# Side-chain replacements in a minibinder against complex I intermediate-associated protein 30

The surface this binder covers combines loops rich in arginine with a patch of glycine, alanine, phenylalanine and methionine. It belongs to complex I intermediate-associated protein 30 from Sordariomycetes. The 64-residue binder meets it mainly through helix 3, helix 2 and the loop between them. All structures and binding effects described here are computed predictions, and none is an experimental measurement.

Target sequence: MPPDWKLLYLYGGDNPWDSSLWTDSDDRVRGGKSQSHLHCESPEKAEFFGNLDITALGGAGFASQRTLGTLDLDLSQYDGLAIKVLKSDSKKYTVTIKDEILPPREDGRDQSTISWEFDFVPEAGEVKIPWDQFKATYRGRDKTDAKPLDIANIKRISFMMRSFFGTQSGDFSFTVGYLAAFSNRRDSSDSDVSFRKEHAASPAPAPAKPSSWLGWLCGWDRRA

Starting binder sequence: DDDNDAGDDELSEEELEAKFKRRLARIEKSFEENDGEDDDTLIKAMLEAAVGRYLEGLERARAR

Predicted complex (target, then binder):
């Protein structure tokens, strides 16, 4: 019986990983000491790893790897992202997508745009992230009144390690077999290559701190 | 200095909340004129760290 879904490989699978298509965006640009790397020992997998330091910025810290430049992805025929996890350290990670990149400011800095985030603890197997599981954030706050994510215009994808309320720091690593878009349509004639059965990976992260805490504490004066 | 654990261990829940609110206000003020993409990520991380510190202090106070 054919599988009920198909994959469009964005990185990995039939679209080899290439570390030169990714770049770091770590807290070092703001005086932090965190470092991230995306290493491709082979075209079939990538390791997102580094060190999260929370001492230099008073308990804060982040390390991320993002796609270089501006992507031109129309994923409107798909139902979300899928990540094949090969190895994990059981720490909590964030996958971020953007549908808008603005021109740089006159001072050359990137302008702020909404980030669409999904937090999870990777486990070996496949993690499916439907589009409605990504949560909009802007200027450190949940953006509950954001326009819907424009899946026809995906412009950036990132992996991030951050402190999550100070609950984690130090060396981190997880290894990705592929990052793909998935569709639940049964008419895929291309059978799933090596992935015949879904692993029992949970896409829902265990809650560390509810985002409503942050939104409540940081933005209640700005509710309108 | 207000972030020193030795002092926090003796604070009441009301004192912990007041200290937390002052820290939030300082974080918000420090980013008032900064609206870049890297600043968004950093302010989120700093707000989360302040919440975590407050919740840890609150948990210890309730265990006393």
């Amino acid at each position: 019986m054919p599988p009920d879904w198909k994959l469009l490989y964005l990185y990995g699978g039939d679209n080899p990983w290439d570390s030169s298509l990714w770049t770091d965006s770590d807290d070092r640009v703001r005086g932090g000491k965190s470092q991230s790397h995306l290493h491709c020992e082979s075209p079939e997998k990538a390791e997102f790893f580094g060190n999260l330091d929370i001492t230099a910025l008073g308990g804060a810290g982040f390390a991320s790897q993002r796609t270089l430049g501006t992507l031109d992805l129309d994923l409107s025929q798909y139902d979300g992202l899928a990540i094949k996890v090969l190895k994990s350290d059981s720490k909590k990670y964030t996958v971020t997508i953007k549908d808008e990149i603005l021109p740089p400011r006159e001072d050359g800095r990137d302008q702020s745009t909404i980030s669409w985030e999904f937090d999870f603890v990777p486990e070996a197997g496949e993690v499916k992230i439907p589009w409605d599981q990504f949560k909009a954030t802007y200027r450190g706050r949940d953006k509950t009144d954001a326009k819907p994510l424009d899946i026809a215009n995906i412009k950036r994808i990132s992996f991030m390690m951050r402190s999550f309320f100070g609950t984690q720091s130090g060396d981190f690593s997880f290894t990705v077999g592929y990052l793909a878009a998935f569709s639940n349509r049964r008419d895929s004639s291309d059978s799933d290559v090596s992935f015949r059965k879904e692993h029992a990976a949970s896409p829902a992260p265990a809650p560390a701190k509810p985002s409503s805490w942050l939104g409540w504490l940081c933005g209640w004066d700005r509710r309108a | 200095d207000d972030d020193n654990d030795a002092g926090d261990d003796e604070l009441s829940e009301e004192e912990l909340e007041a200290k937390f609110k002052r820290r939030l206000a300082r974080i918000e003020k420090s980013f008032e004129e900064n609206d870049g993409e890297d600043d968004d990520t950093l302010i989120k991380a700093m707000l989360e760290a302040a919440v975590g510190r407050y919740l840890e202090g609150l948990e210890r106070a309730r265990a006393r």

Each variant is made from the current lead, the best design so far, and compared with it. Replacements always refer to the binder.

## 1. F20R and E28P

The variant carrying F20R and E28P is predicted to perform worse than the starting design. In helix 2, Phe20 originally rests against target Leu217, and Glu28 forms a salt bridge with target Arg141. The variant cannot be placed reliably on the target, so its contacts are unknown. Proline may disrupt the helix, and arginine may suit a nonpolar site poorly, but their effects cannot be separated. Neither is kept.

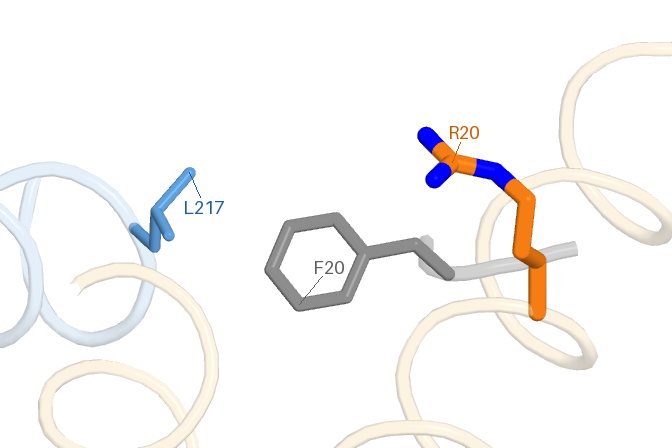
F20R near target Leu217, with the variant laid onto the earlier pose, the old side chain gray, the new one orange and the target blue. In every panel, a dashed line is a polar contact in that particular model; the discussion ignores those that don't recur across predictions.

## 2. E28L

With E28L, predicted binding holds steady. Leucine gives up the salt bridge to target Arg141 but packs against the same residue, while binder Leu55 loses contact with target Trp213. Arginine has a nonpolar stem as well as a charged tip, which may let it accommodate either partner. Glu28 stays.

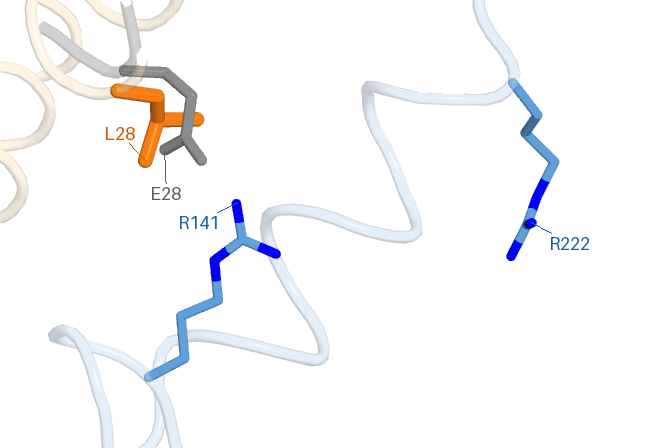
E28L beside target Arg141 and Arg222.

## 3. E56R

Here E56R raises predicted binding. Glu56, in helix 3, has no lasting contact with the target, whereas arginine donates a hydrogen bond to the backbone of target Phe165. Elsewhere, binder Asn34 gains a hydrogen bond to target Arg30, and binder Leu55 leaves target Trp213. The benefit could come from the new bonds or from the change of charge. This variant becomes the current lead.

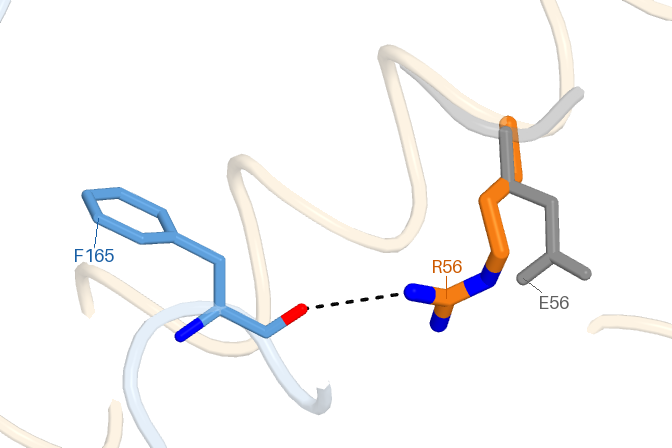
E56R beside target Phe165.

## 4. G52K

Set against the current lead, the G52K variant is expected to bind more weakly. Gly52 in helix 3 only grazes target Phe165; lysine packs against that ring and bonds to the backbone of target Gly166. Although other contacts also form, binder Asn34, Glu37 and Arg56 lose hydrogen bonds. A long side chain here may displace more useful interactions than it supplies. Gly52 is retained.

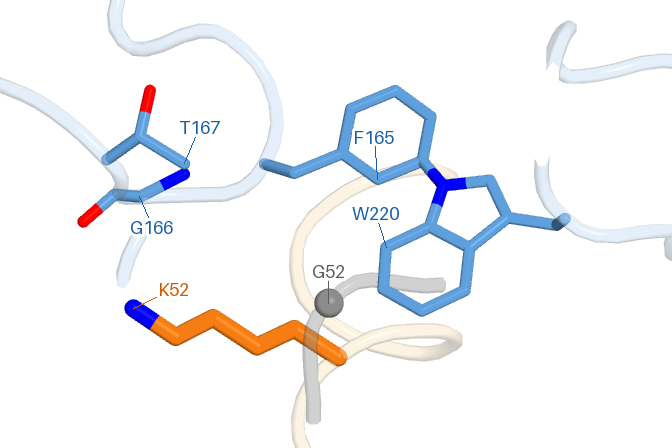
G52K with target Phe165, Gly166, Thr167 and Trp220.

## 5. F31W and L42Q

The binder carrying F31W and L42Q underperforms the current lead in modelled binding. Trp31 in helix 2 keeps the backbone bond to target Arg139 and adds contacts with that residue and target Arg141, but binder Glu28 loses its salt bridge. In helix 3, Gln42 still meets target Arg30 but lacks leucine's packing against target Phe62. A polar amide beside that ring is a plausible cost, though the tryptophan may share responsibility. Both are dropped.

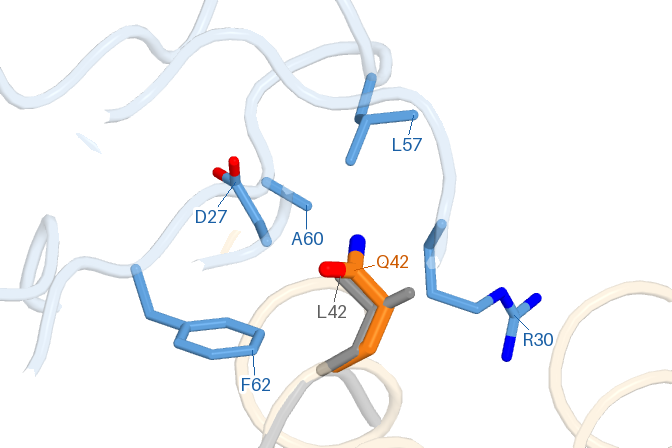
L42Q among target Asp27, Arg30, Leu57, Ala60 and Phe62.

## 6. N34A

For N34A, computed affinity is higher than that of the current lead. This loop position loses its hydrogen bond to target Arg30 but keeps its backbone bond to target Arg139. Nearby, binder Asp35 rearranges its bonding to target Ser112, and binder Glu37 switches its salt bridge from target Lys98 to Arg66. The smaller side chain may let the loop settle more favorably. Ala34 is carried forward.

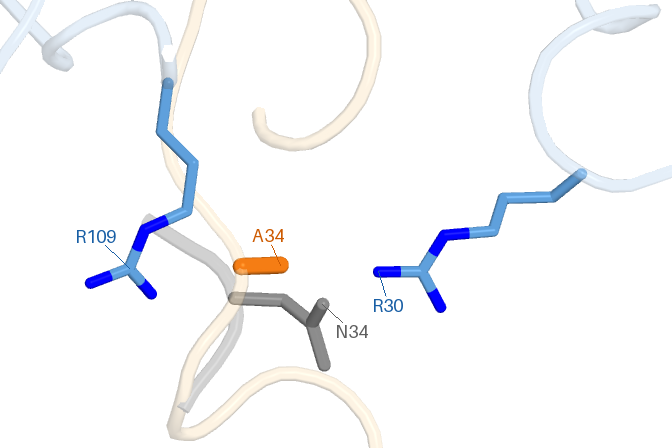
N34A near target Arg30 and Arg109.

## 7. D35N

Against the target, the D35N variant is predicted to perform on par with the current lead. Asp35 in the binder's loop forms salt bridges with target Arg105 and Arg139. Asparagine loses these and some packing, yet preserves the hydrogen bonds to target Ser112. The negative charge therefore appears dispensable, but with no gain from removing it, Asp35 remains.

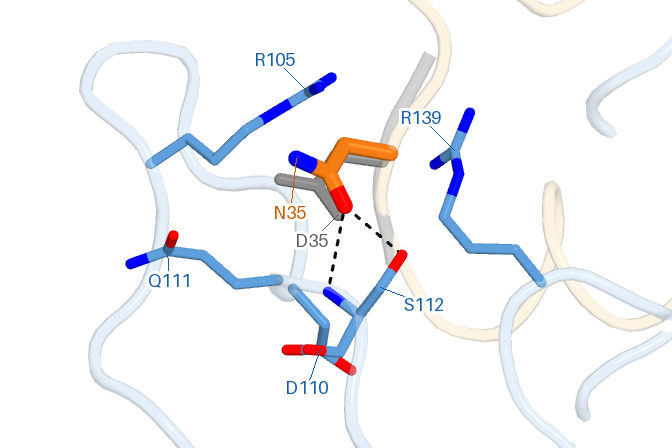
D35N with target Arg105, Asp110, Gln111, Ser112 and Arg139.

## 8. S30I and A34D

With S30I and A34D together, predicted binding deteriorates. Binder Ser30, in helix 2, brushes target Arg30, while isoleucine finds no stable partner. Asp34 adds salt bridges to target Arg30 and Arg105, but binder Glu37 returns from target Arg66 to Lys98. This partial reversal of the changes seen with N34A suggests that the loop prefers alanine, although the isoleucine may also matter. Neither replacement is kept.

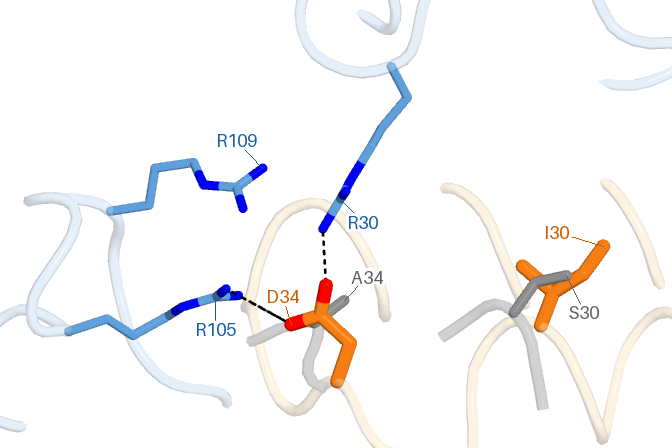
A34D and S30I near target Arg30, Arg105 and Arg109.

## 9. A45L

Here A45L keeps modelled binding steady. Ala45 in helix 3 touches target Ala60, whereas leucine reaches target Phe62 and Arg162. Meanwhile, binder Lys44 loses its packing against that arginine, and binder Glu48 loses its salt bridge to it. The larger side chain seems to gain contact at its neighbors' expense, and the current lead is unchanged.

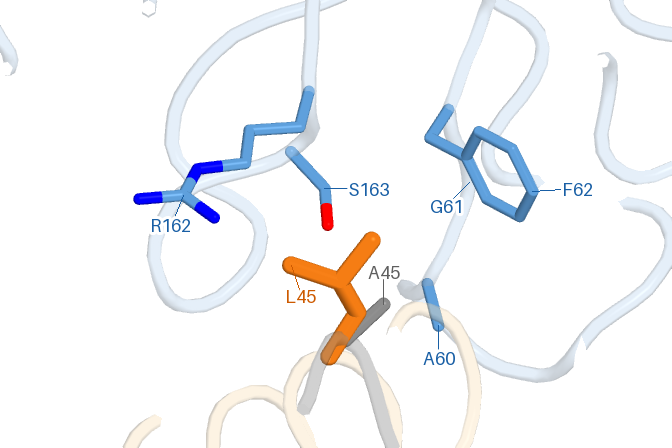
A45L among target Ala60, Gly61, Phe62, Arg162 and Ser163.

## 10. D39R

The D39R variant and the current lead are expected to bind about equally. Asp39, early in helix 3, pairs with target Arg30. Arginine instead puts a positive charge close to target Arg30, Arg105 and Arg109. Exchanging attraction for repulsion would ordinarily be costly, and the contacts do not explain why it is tolerated. The replacement is not adopted.

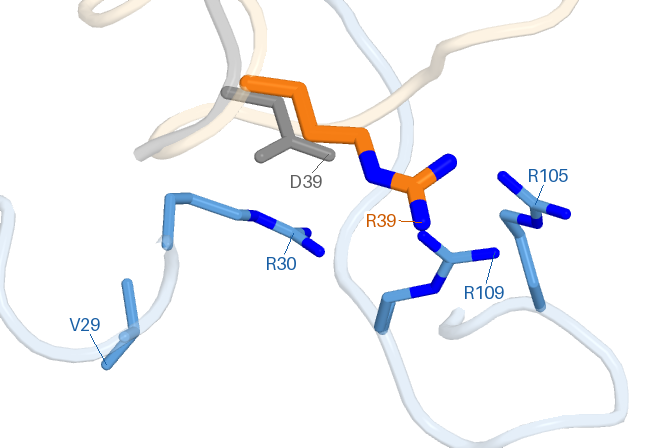
D39R with target Val29, Arg30, Arg105 and Arg109.

## 11. E33I and T41V

The binder carrying E33I and T41V matches the current lead in predicted binding. In the loop, Ile33 trades a backbone hydrogen bond to target Arg109 for packing against it. In helix 3, Val41 lies against target Phe62 and Met160, as threonine does. Their similar branched shapes may explain the preserved contact. Glu33 and Thr41 stay.

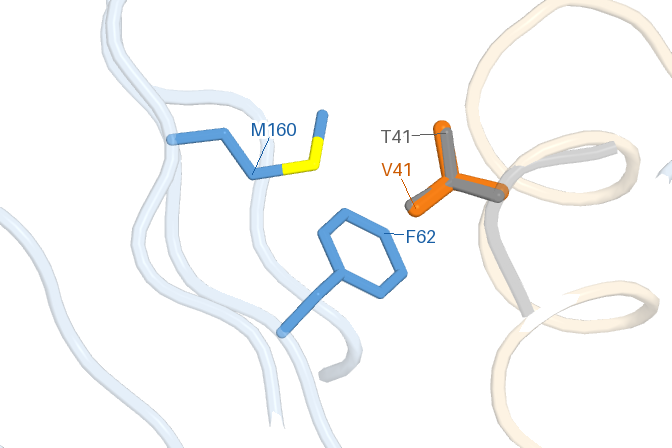
T41V beside target Phe62 and Met160.

## 12. D39A

For D39A, computed affinity exceeds that of the current lead. Alanine gives up the salt bridge to target Arg30 and scarcely reaches that residue, and binder Phe31 and Met46 also lose some packing. The contacts do not account for the gain. One possibility is that alanine and arginine both suit the helix better than aspartate, with repulsion cancelling the benefit for arginine. Ala39 joins the current lead.

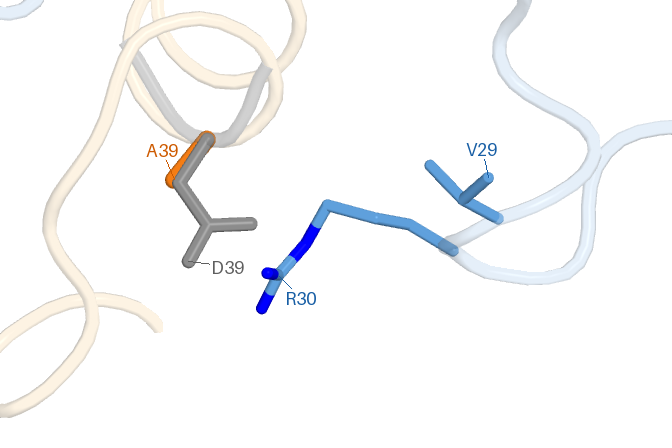
D39A near target Val29 and Arg30.

## 13. F20E

The F20E variant is predicted to perform worse than the current lead. In this background, neither phenylalanine nor glutamate at position 20 holds a consistent target contact. Farther away, binder Met46 shifts from target Leu57 to Ala60, and binder Glu48 leaves target Phe164. The cost may be indirect, perhaps because the aromatic ring supports the binder's own fold. Phe20 is retained.

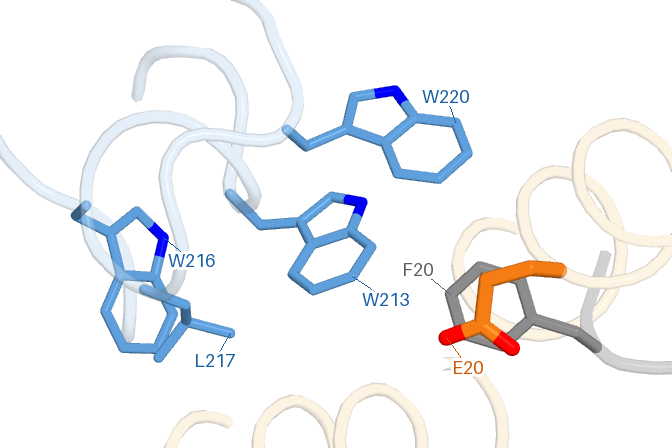
F20E with target Trp213, Trp216, Leu217 and Trp220.

## 14. F20M and D40Y

With F20M and D40Y, predicted binding deteriorates sharply. Met20 touches target Leu214. In helix 3, Tyr40 still lies against target Arg139 but lacks aspartate's salt bridge to it and hydrogen bond to target Ser112. The binder shifts position, and its Phe31, Glu33 and Ala34 lose their backbone bonds to the target. The bulky ring may dislodge this region, though position 20 is also sensitive to replacement. Both changes are discarded.

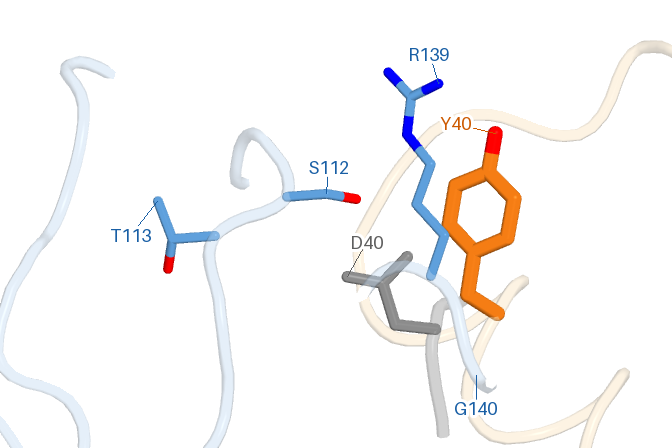
D40Y among target Ser112, Thr113, Arg139 and Gly140.

## 15. I43K and A45V

Here I43K and A45V, both in helix 3, raise predicted binding. Where Ile43 packs against target Arg139, lysine bonds to that residue's backbone, despite the like charge of target Arg141 nearby. Val45 keeps alanine's contact with target Ala60 and extends to Gly61, Phe62 and Arg162. Unlike leucine, it leaves the salt bridge of binder Glu48 intact. The gains apparently outweigh losses elsewhere, including the salt bridge of binder Asp40, but neither replacement can be credited alone. Both are carried forward.

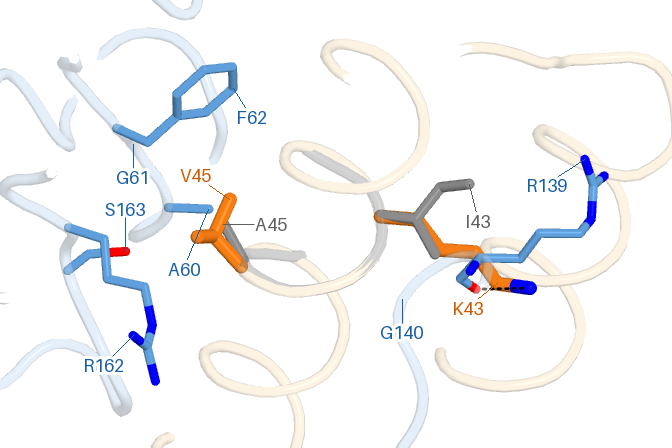
A45V and I43K with target Ala60, Gly61, Phe62, Arg139 and Arg162.

## 16. D35E and R56K

The variant with D35E and R56K is expected to bind about as well as the current lead. Glu35 keeps the salt bridge to target Arg105 but loses the hydrogen bonds to target Ser112. Lys56 lacks arginine's bond to target Phe165. Unless the replacements offset each other, this suggests that E56R helps more through its change of charge than through that bond. Neither is adopted.

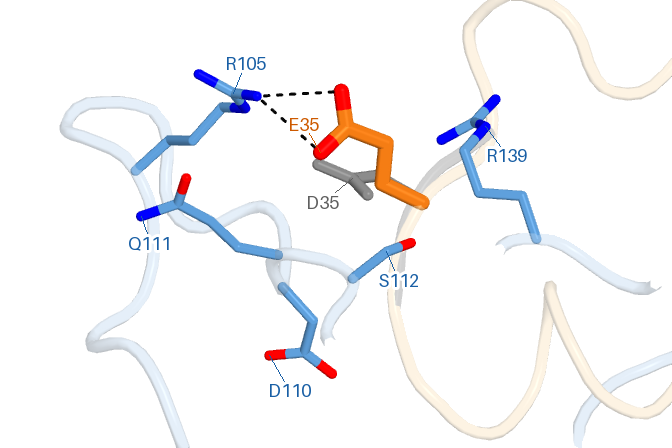
D35E with target Arg105, Asp110, Gln111, Ser112 and Arg139.

## The final design and what the target favors

Variant 15 is the best overall. It carries N34A, D39A, I43K, A45V and E56R, has a confidently modelled interface, and is predicted to bind far better than the starting design.

Final binder sequence: DDDNDAGDDELSEEELEAKFKRRLARIEKSFEEADGEDADTLKKVMLEAAVGRYLRGLERARAR

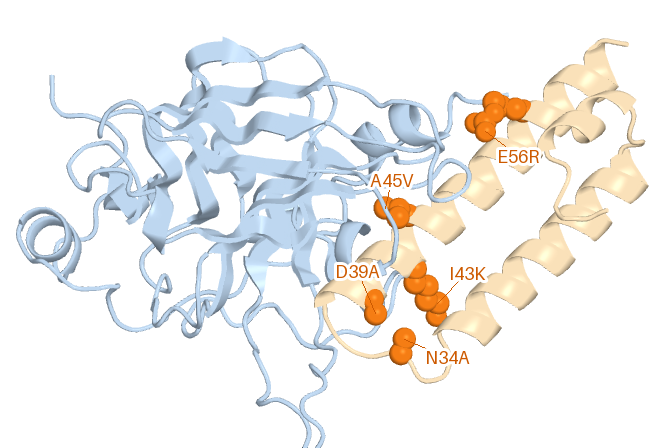
The final complex, with the target pale blue, the binder pale orange and side chains that differ from the start as orange spheres.

The predictions favor a binder whose helix 3 brings small or medium, largely nonpolar side chains to the patch around target Phe62. Threonine or valine fits at position 41, leucine at 42 and valine at 45, the last tested only alongside Lys43. Charged residues border this patch: binder Glu37 pairs with target Arg66 and Arg156, binder Lys44 with target Glu117, and binder Glu48 with target Arg162. Farther along the helix, glycine is preferred to lysine at 52, and a positive residue to glutamate at 56.

The other anchor is a hydrogen-bond network around target Ser112 and Arg139, supplied by the binder's loop backbone and its Asp35, Asp40 and Lys43. Here the predictions favor alanine at 34 and 39 and retention of aspartate at 40, while 35 accepts several polar side chains. They argue against replacing binder Phe20 and, on evidence from paired replacements only, against proline at 28, aspartate at 34, tyrosine at 40 and glutamine at 42. Despite the target's many arginines, an extra salt bridge does not reliably improve predicted binding.